Scientist: An aspartate on a short helix marks this site on a DUF2190 family protein from Comamonas. The target sequence is MANKFYPKGAQKLLSGAINFSADTIKAVLVPAAYVYSDTHEFLSDLGAVVGAAVELQNKVVTGGVFDADDISFGAVAAGSTVKAIALFKDTGSAATSPLLAYYDVVTGFPFSTNGSEVSTPWSDGPAKILSLV

The binder is an antibody Fv, starting from VH: QVQLQQSGPRLVRPSQTLSLTCAISGDSISSEKILWSWIRQSPSRGLEWLGRTLVYEEVRNDYAVSVKSRITVNPDTSRNQFTLQLNSVTPEDTALYYCARIKHTEGTFVEYFDYWGQGTLVTVSS VL: QSALTQPASVSGSPGQSITISCTGTSSDVGGLLYVSWYQQHPDKAPKVLLYENSKRPSGVSSRFSGSKSGNTASLTISGLQAEDQADYHCSSFLPGHTHVFGGGTKLTVL

Predicted starting complex, target first:
Amino acid sequence: MANKFYPKGAQKLLSGAINFSADTIKAVLVPAAYVYSDTHEFLSDLGAVVGAAVELQNKVVTGGVFDADDISFGAVAAGSTVKAIALFKDTGSAATSPLLAYYDVVTGFPFSTNGSEVSTPWSDGPAKILSLV
Amino acid sequence: QVQLQQSGPRLVRPSQTLSLTCAISGDSISSEKILWSWIRQSPSRGLEWLGRTLVYEEVRNDYAVSVKSRITVNPDTSRNQFTLQLNSVTPEDTALYYCARIKHTEGTFVEYFDYWGQGTLVTVSS
Amino acid sequence: QSALTQPASVSGSPGQSITISCTGTSSDVGGLLYVSWYQQHPDKAPKVLLYENSKRPSGVSSRFSGSKSGNTASLTISGLQAEDQADYHCSSFLPGHTHVFGGGTKLTVL
Repeated sequence: MANKFYPKGAQKLLSGAINFSADTIKAVLVPAAYVYSDTHEFLSDLGAVVGAAVELQNKVVTGGVFDADDISFGAVAAGSTVKAIALFKDTGSAATSPLLAYYDVVTGFPFSTNGSEVSTPWSDGPAKILSLV
Repeated sequence: QVQLQQSGPRLVRPSQTLSLTCAISGDSISSEKILWSWIRQSPSRGLEWLGRTLVYEEVRNDYAVSVKSRITVNPDTSRNQFTLQLNSVTPEDTALYYCARIKHTEGTFVEYFDYWGQGTLVTVSS
Repeated sequence: QSALTQPASVSGSPGQSITISCTGTSSDVGGLLYVSWYQQHPDKAPKVLLYENSKRPSGVSSRFSGSKSGNTASLTISGLQAEDQADYHCSSFLPGHTHVFGGGTKLTVL
């Protein structure tokens, strides 16, 4: 499946607990071992992630569409297989940081890390990173 | 210095509840980004994680599938301690029980056990 | 079946280097990412030696080093000393808030 909200993240968005413009939103590279579930709610549900989380910068919310600058995860140590990207709100702890979105249909995914820079340009299409419309 | 001091009965009869306490000194049970765990060790199964609790802001617990129907971990913020309750024990629950502190790495969010209690050998027998 | 496989025992002489392996199974781990290592002397609690494959907590000797290649993590002890005689356990943090341990390796220093 292409881009989707985690149901519990969408619940928090609709209840006003998450504000994409004001909150710290980060992306992580999701390892092959992770299996998506609609019941997953917090970053710690992923277990360990590949490389480090990266904060989205210059976030824009317009007409129900969320966008931000393209991101780089920097050099990522070799030997991991990445299957997806996840977005989450960073509260300072993986156990309390809500999962928001999961992207497993991304150009070049899945891939194996090789120590080189991993970059992820967001879509330039009308949905950008995430769209409610 | 963080220390975990365990206490509780060392003999429990089958079908009863095993109950152990872990007292924390040198840290707060409600410390941000810290979790608290129970682990047991037996000759037949080695080290086996049982469950963990996060206390910061809102109590959240996770348990190993093998014991999920029988286990409860209860934090007590007023005494800076947490307990293990394992219901309906059998002789197969005989083990050396440890409490431990969980710390996680930044970025990769790897969890590991950085401080352990001294261990409590619990025997389940008639 | 344990999710992590370790050799049951290894041995070495003082001053030598030894390596202990920890291999993930595809059925439970799906590809080993990160391990932590614990040293356990007889009748003592485990003590963390390494986390995130190769990082040492403060106070752990640099004689302990770690690496991962593919689905196998390794703990290397250089300059082996009599006090290194102990059990060594690997562990991994998996999706679903789950922790798994290897079966343990007994190191004998001869």

How should I read the comparisons?

Colleague: Every structure and every effect on binding comes from computation, with no experiment behind it. H: and L: mark the binder's heavy and light chains, each numbered sequentially, and target residues have no prefix.

Scientist: What does H:G107Y do in CDR-H3?

Colleague: Predicted affinity falls. The glycine makes a backbone hydrogen bond with A53, whereas the tyrosine variant cannot be placed reliably. A bulky ring may fit poorly here.

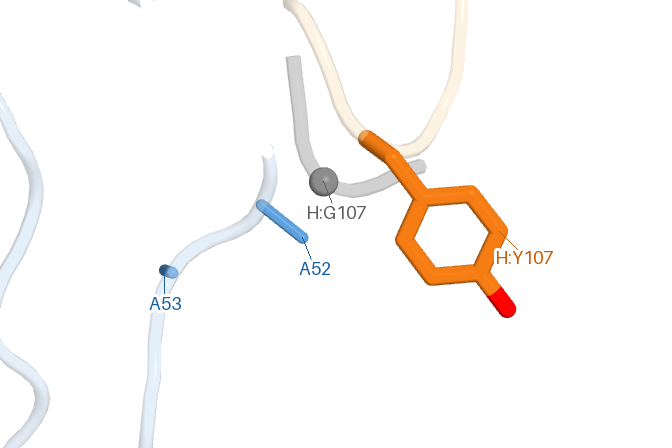
H:G107Y beside A52 and A53, with the old side chain gray, the new one orange and target residues blue. Only one of the repeated predictions is pictured each time, with dashes for its possible hydrogen bonds; only those that persist from model to model count as bonds in the text.

Scientist: And L:Y34D, in CDR-L1?

Colleague: It comes out behind in the prediction. The tyrosine rests against A48 and hydrogen-bonds to the V49 backbone. Aspartate probably lacks the reach and surface to do the same, though its placement is uncertain.

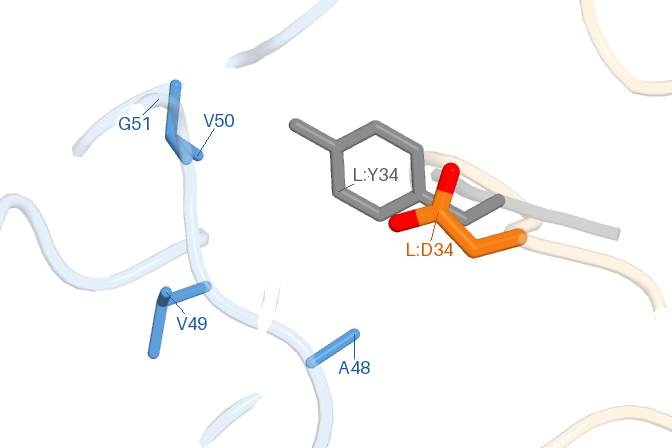
L:Y34D with the target stretch from A48 to G51.

Scientist: What about H:H104E, in CDR-H3?

Colleague: Predicted affinity rises sharply, and the substitution is kept. Histidine only grazes S93 and A94; glutamate lies against both and hydrogen-bonds to the A94 backbone. A flexible acceptor plausibly suits this loop's backbone amide. Elsewhere, H:E32 gains contact with G92, H:F109 with F88, and L:L33 with A48.

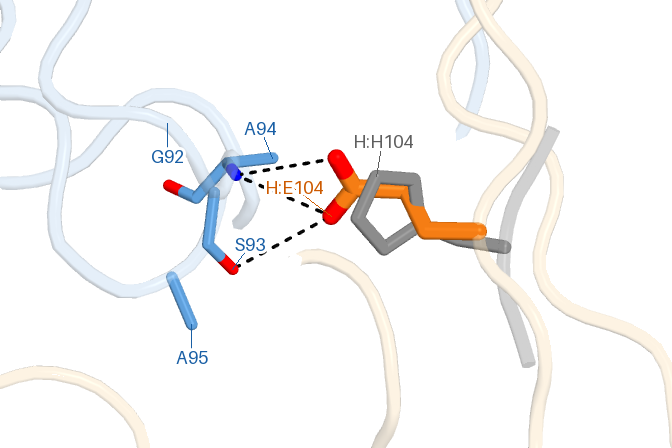
H:H104E alongside G92, S93, A94 and A95.

Scientist: Suppose H:G107A and H:T108R are added together.

Colleague: Predicted affinity is lower than for the best design so far. Their backbone bonds to A53 and V49 persist, alanine meets A52, and H:R60 gains a salt bridge with E41. These contacts don't explain the decline, and neither substitution can be blamed alone.

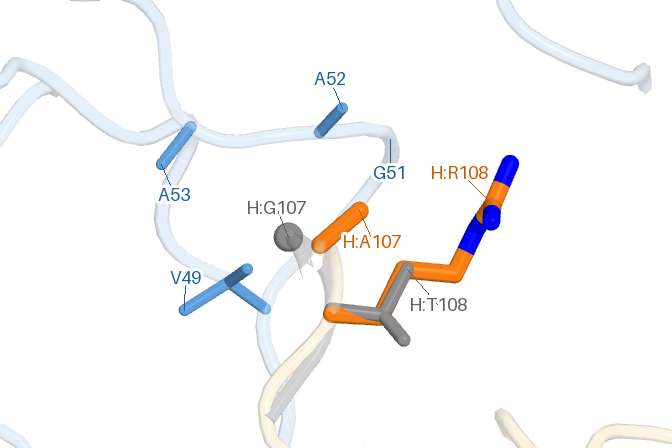
H:G107A and H:T108R near V49, G51, A52 and A53.

Scientist: How does L:P95R fare in CDR-L3?

Colleague: Predicted affinity decreases. Proline nestles against the target's A33, Y34 and L46. Arginine keeps only A33, adding a hydrogen bond to its backbone, while H:F109 loses V49. The compact ring seems better suited to this nonpolar patch than a long, charged chain.

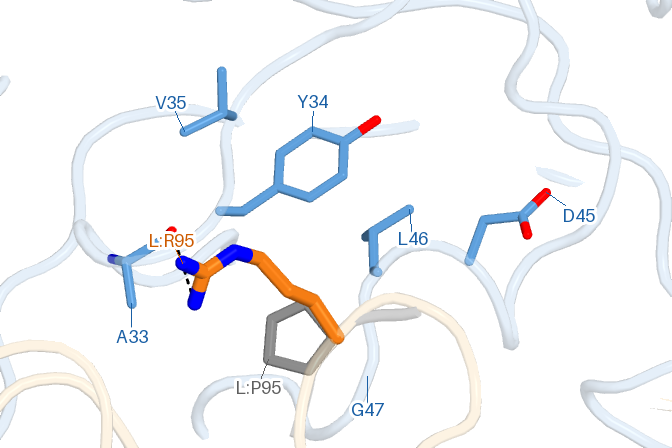
L:P95R with target residues including A33, Y34 and L46.

Scientist: And H:E58S, in CDR-H2?

Colleague: Predicted affinity is essentially unchanged, so glutamate stays. Neither side chain makes lasting contact with the target, which probably accounts for that.

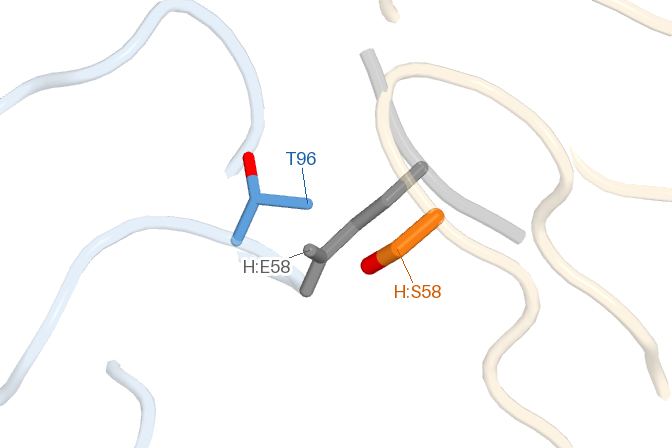
H:E58S shown with T96.

Scientist: What happens with L:Y34N?

Colleague: This variant comes out far behind in the prediction. No dependable placement emerges to show what becomes of the tyrosine's contacts with A48 and V49. Since neutral asparagine and charged aspartate both lose ground, the missing phenol ring is a likelier cause than charge.

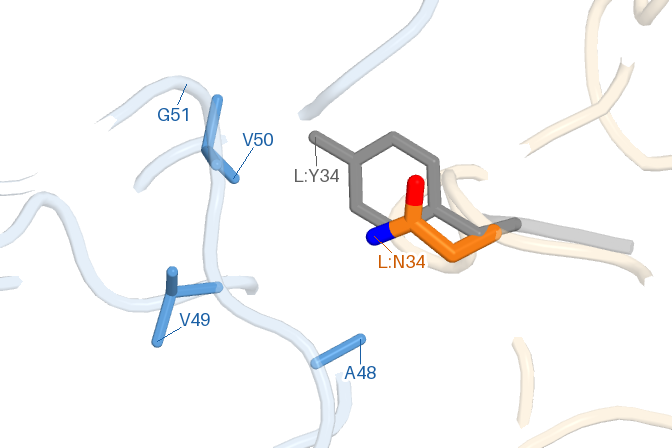
L:Y34N beside A48, V49, V50 and G51.

Scientist: How about L:L33F with L:P95Y?

Colleague: Predicted affinity falls steeply. Leucine touches P31, A48 and V50, but phenylalanine merely brushes A48. Tyrosine trades proline's patch for G47. Hydrogen bonds from H:K33 to G92 and H:T108 to V49 also vanish, as does the contact of L:Y34 with A48. One or both larger rings may push the interface out of register.

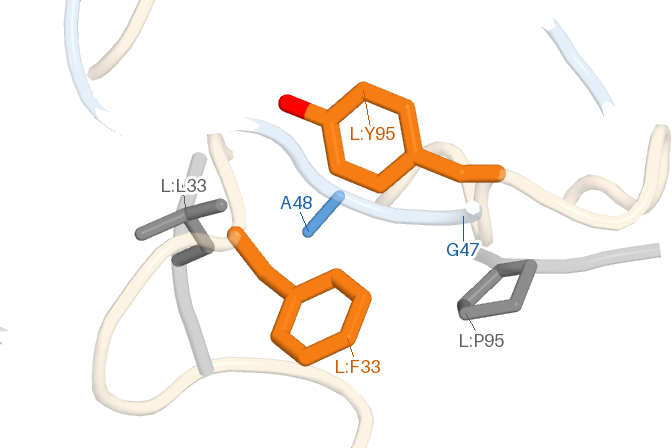
L:P95Y and L:L33F near G47 and A48, with the old binder overlaid on the new pose.

Scientist: What comes of H:E32T with L:H97S?

Colleague: Predicted affinity increases, making this the best design so far. In CDR-H1, threonine hydrogen-bonds to the G92 backbone, where glutamate only rests against that residue. In CDR-L3, serine retains histidine's hydrogen bonds to S44 and D45 and adds bonds to their backbone. Small hydroxyl groups may approach the main chain more easily, though the credit cannot be divided. H:R52 also gains a bond to S44, while L:Y34 loses its bond to V49 and H:D62 comes near the like-charged D45.

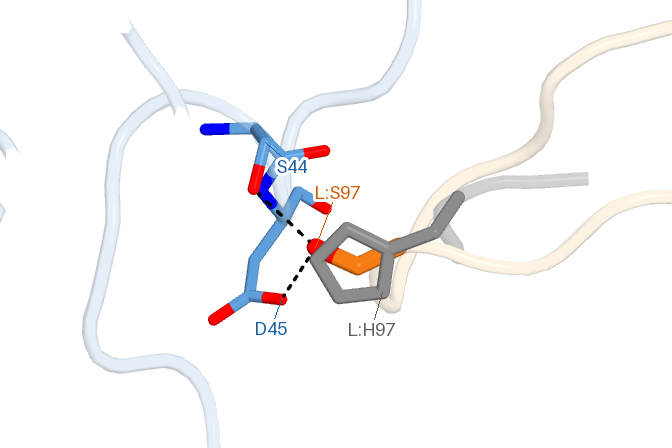
L:H97S next to S44 and D45.

Scientist: And H:Y56D with H:E57R, in CDR-H2?

Colleague: Predicted affinity holds about level, and the pair is not kept. Tyrosine's contact with G92 gives way to aspartate's with T96, arginine loses glutamate's faint touch on T91, and H:T32 loses its G92 bond. The changes may offset one another.

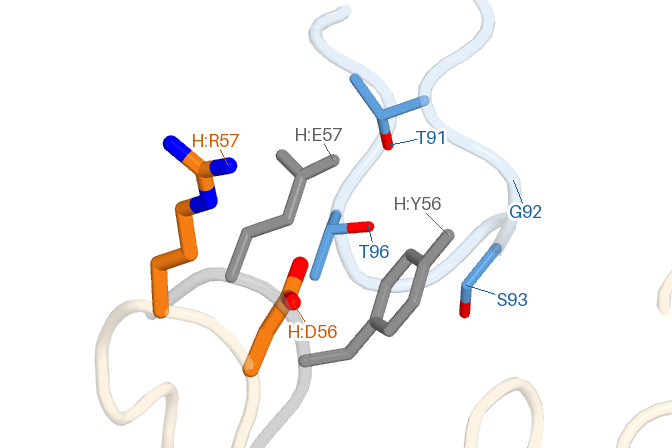
H:Y56D and H:E57R with T91, G92, S93 and T96.

Scientist: What does L:S97D do?

Colleague: Predicted affinity is lower. Aspartate still bonds to S44, but gives up serine's bonds to D45 and to the backbone of both residues. It also puts a negative charge beside D45, so repulsion and the loss of a donor are plausible causes. The bond from H:R52 to S44 goes too.

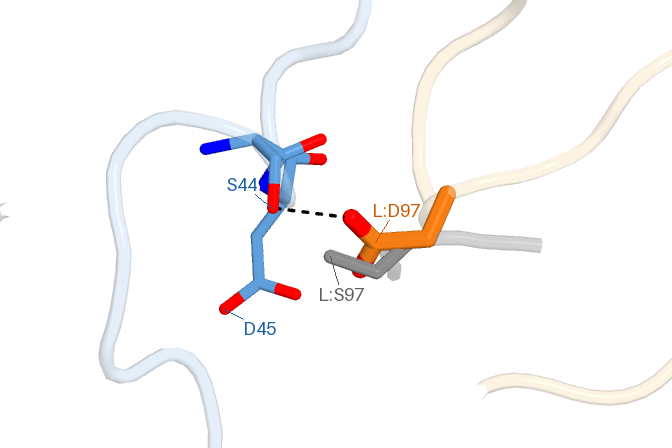
L:S97D beside S44 and D45.

Scientist: How do H:E57K and H:V110A fare together?

Colleague: The prediction is roughly a tie, so neither carries forward. Lysine hydrogen-bonds to the backbone of T91, a residue glutamate only skims, while alanine in CDR-H3 gives up most of valine's contact with A48. Gain and loss may cancel.

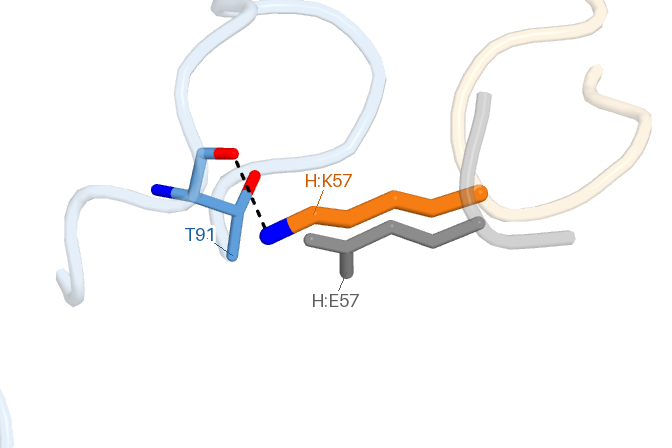
H:E57K shown with T91.

Scientist: What about H:L54V with H:G107E?

Colleague: The pair comes out ahead in the prediction and is kept. In CDR-H2, valine settles against A95 and T96, which leucine hardly reaches. Nearby, H:L35 meets A95, and H:K33 and H:Y56 engage S93. Glutamate, like the glycine it replaces, only grazes V49, G51 and A52. The shorter valine may let the target loop sit closer, but no variant tests it alone.

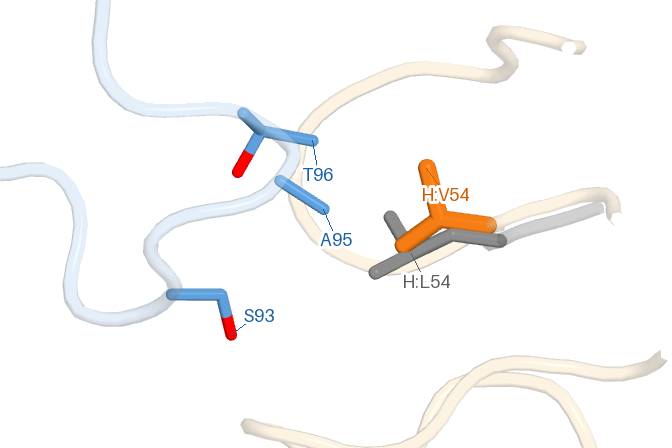
H:L54V near S93, A95 and T96.

Scientist: And L:L32Y with L:S97G?

Colleague: Predicted affinity decreases. The CDR-L1 leucine lies against P31, A48 and V49, whereas tyrosine finds no stable contact. Glycine has no hydroxyl, and the bonds to S44 and D45 disappear. Either loss could be responsible.

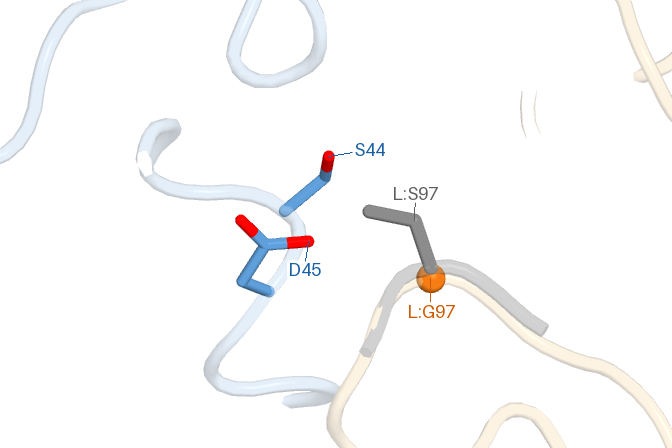
L:S97G with S44 and D45.

Scientist: Which design is best overall?

Colleague: The one carrying H:E32T, H:L54V, H:H104E, H:G107E and L:H97S. Its predicted affinity is far higher than the starting design's, and its interface is modelled with confidence. Its sequence is VH: QVQLQQSGPRLVRPSQTLSLTCAISGDSISSTKILWSWIRQSPSRGLEWLGRTVVYEEVRNDYAVSVKSRITVNPDTSRNQFTLQLNSVTPEDTALYYCARIKETEETFVEYFDYWGQGTLVTVSS VL: QSALTQPASVSGSPGQSITISCTGTSSDVGGLLYVSWYQQHPDKAPKVLLYENSKRPSGVSSRFSGSKSGNTASLTISGLQAEDQADYHCSSFLPGSTHVFGGGTKLTVL

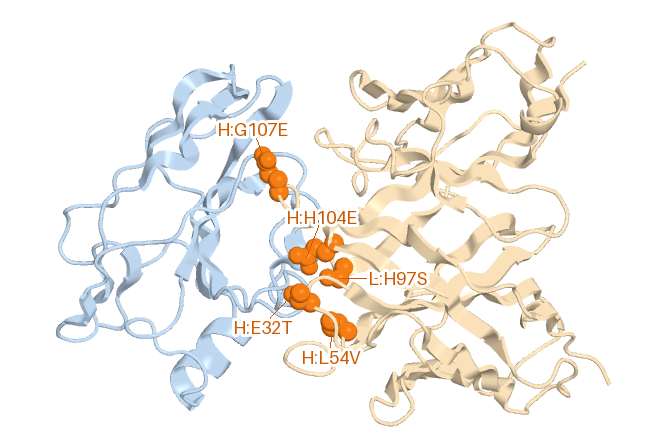
The whole final complex, with the target pale blue, the binder pale orange and side chains that differ from the start as orange spheres.

Scientist: So what does this target want from a binder?

Colleague: Along the loop from T91 to T96, the predictions favor backbone hydrogen bonds and compact packing. H:E104 has the clearest support, while H:T32 and H:V54 each improve the design only as part of a pair. At S44 and D45, they favor a small hydroxyl, L:S97, with H:R52 bonding to S44 and H:R60 forming a salt bridge to D45.

The nonpolar surface is covered by H:F109 on L43, V49, A53 and A94, by L:L32 and the aromatic L:Y34 around A48, and by the compact L:P95 on the target's Y34 and L46.

The predictions discourage short polar replacements for L:Y34, arginine in place of L:P95, and aspartate in place of L:S97. Tyrosine at H:107 also fares poorly, although glutamate is accommodated there. New aromatic rings at L:32, L:33 and L:95 deserve caution, with the evidence coming only from paired substitutions.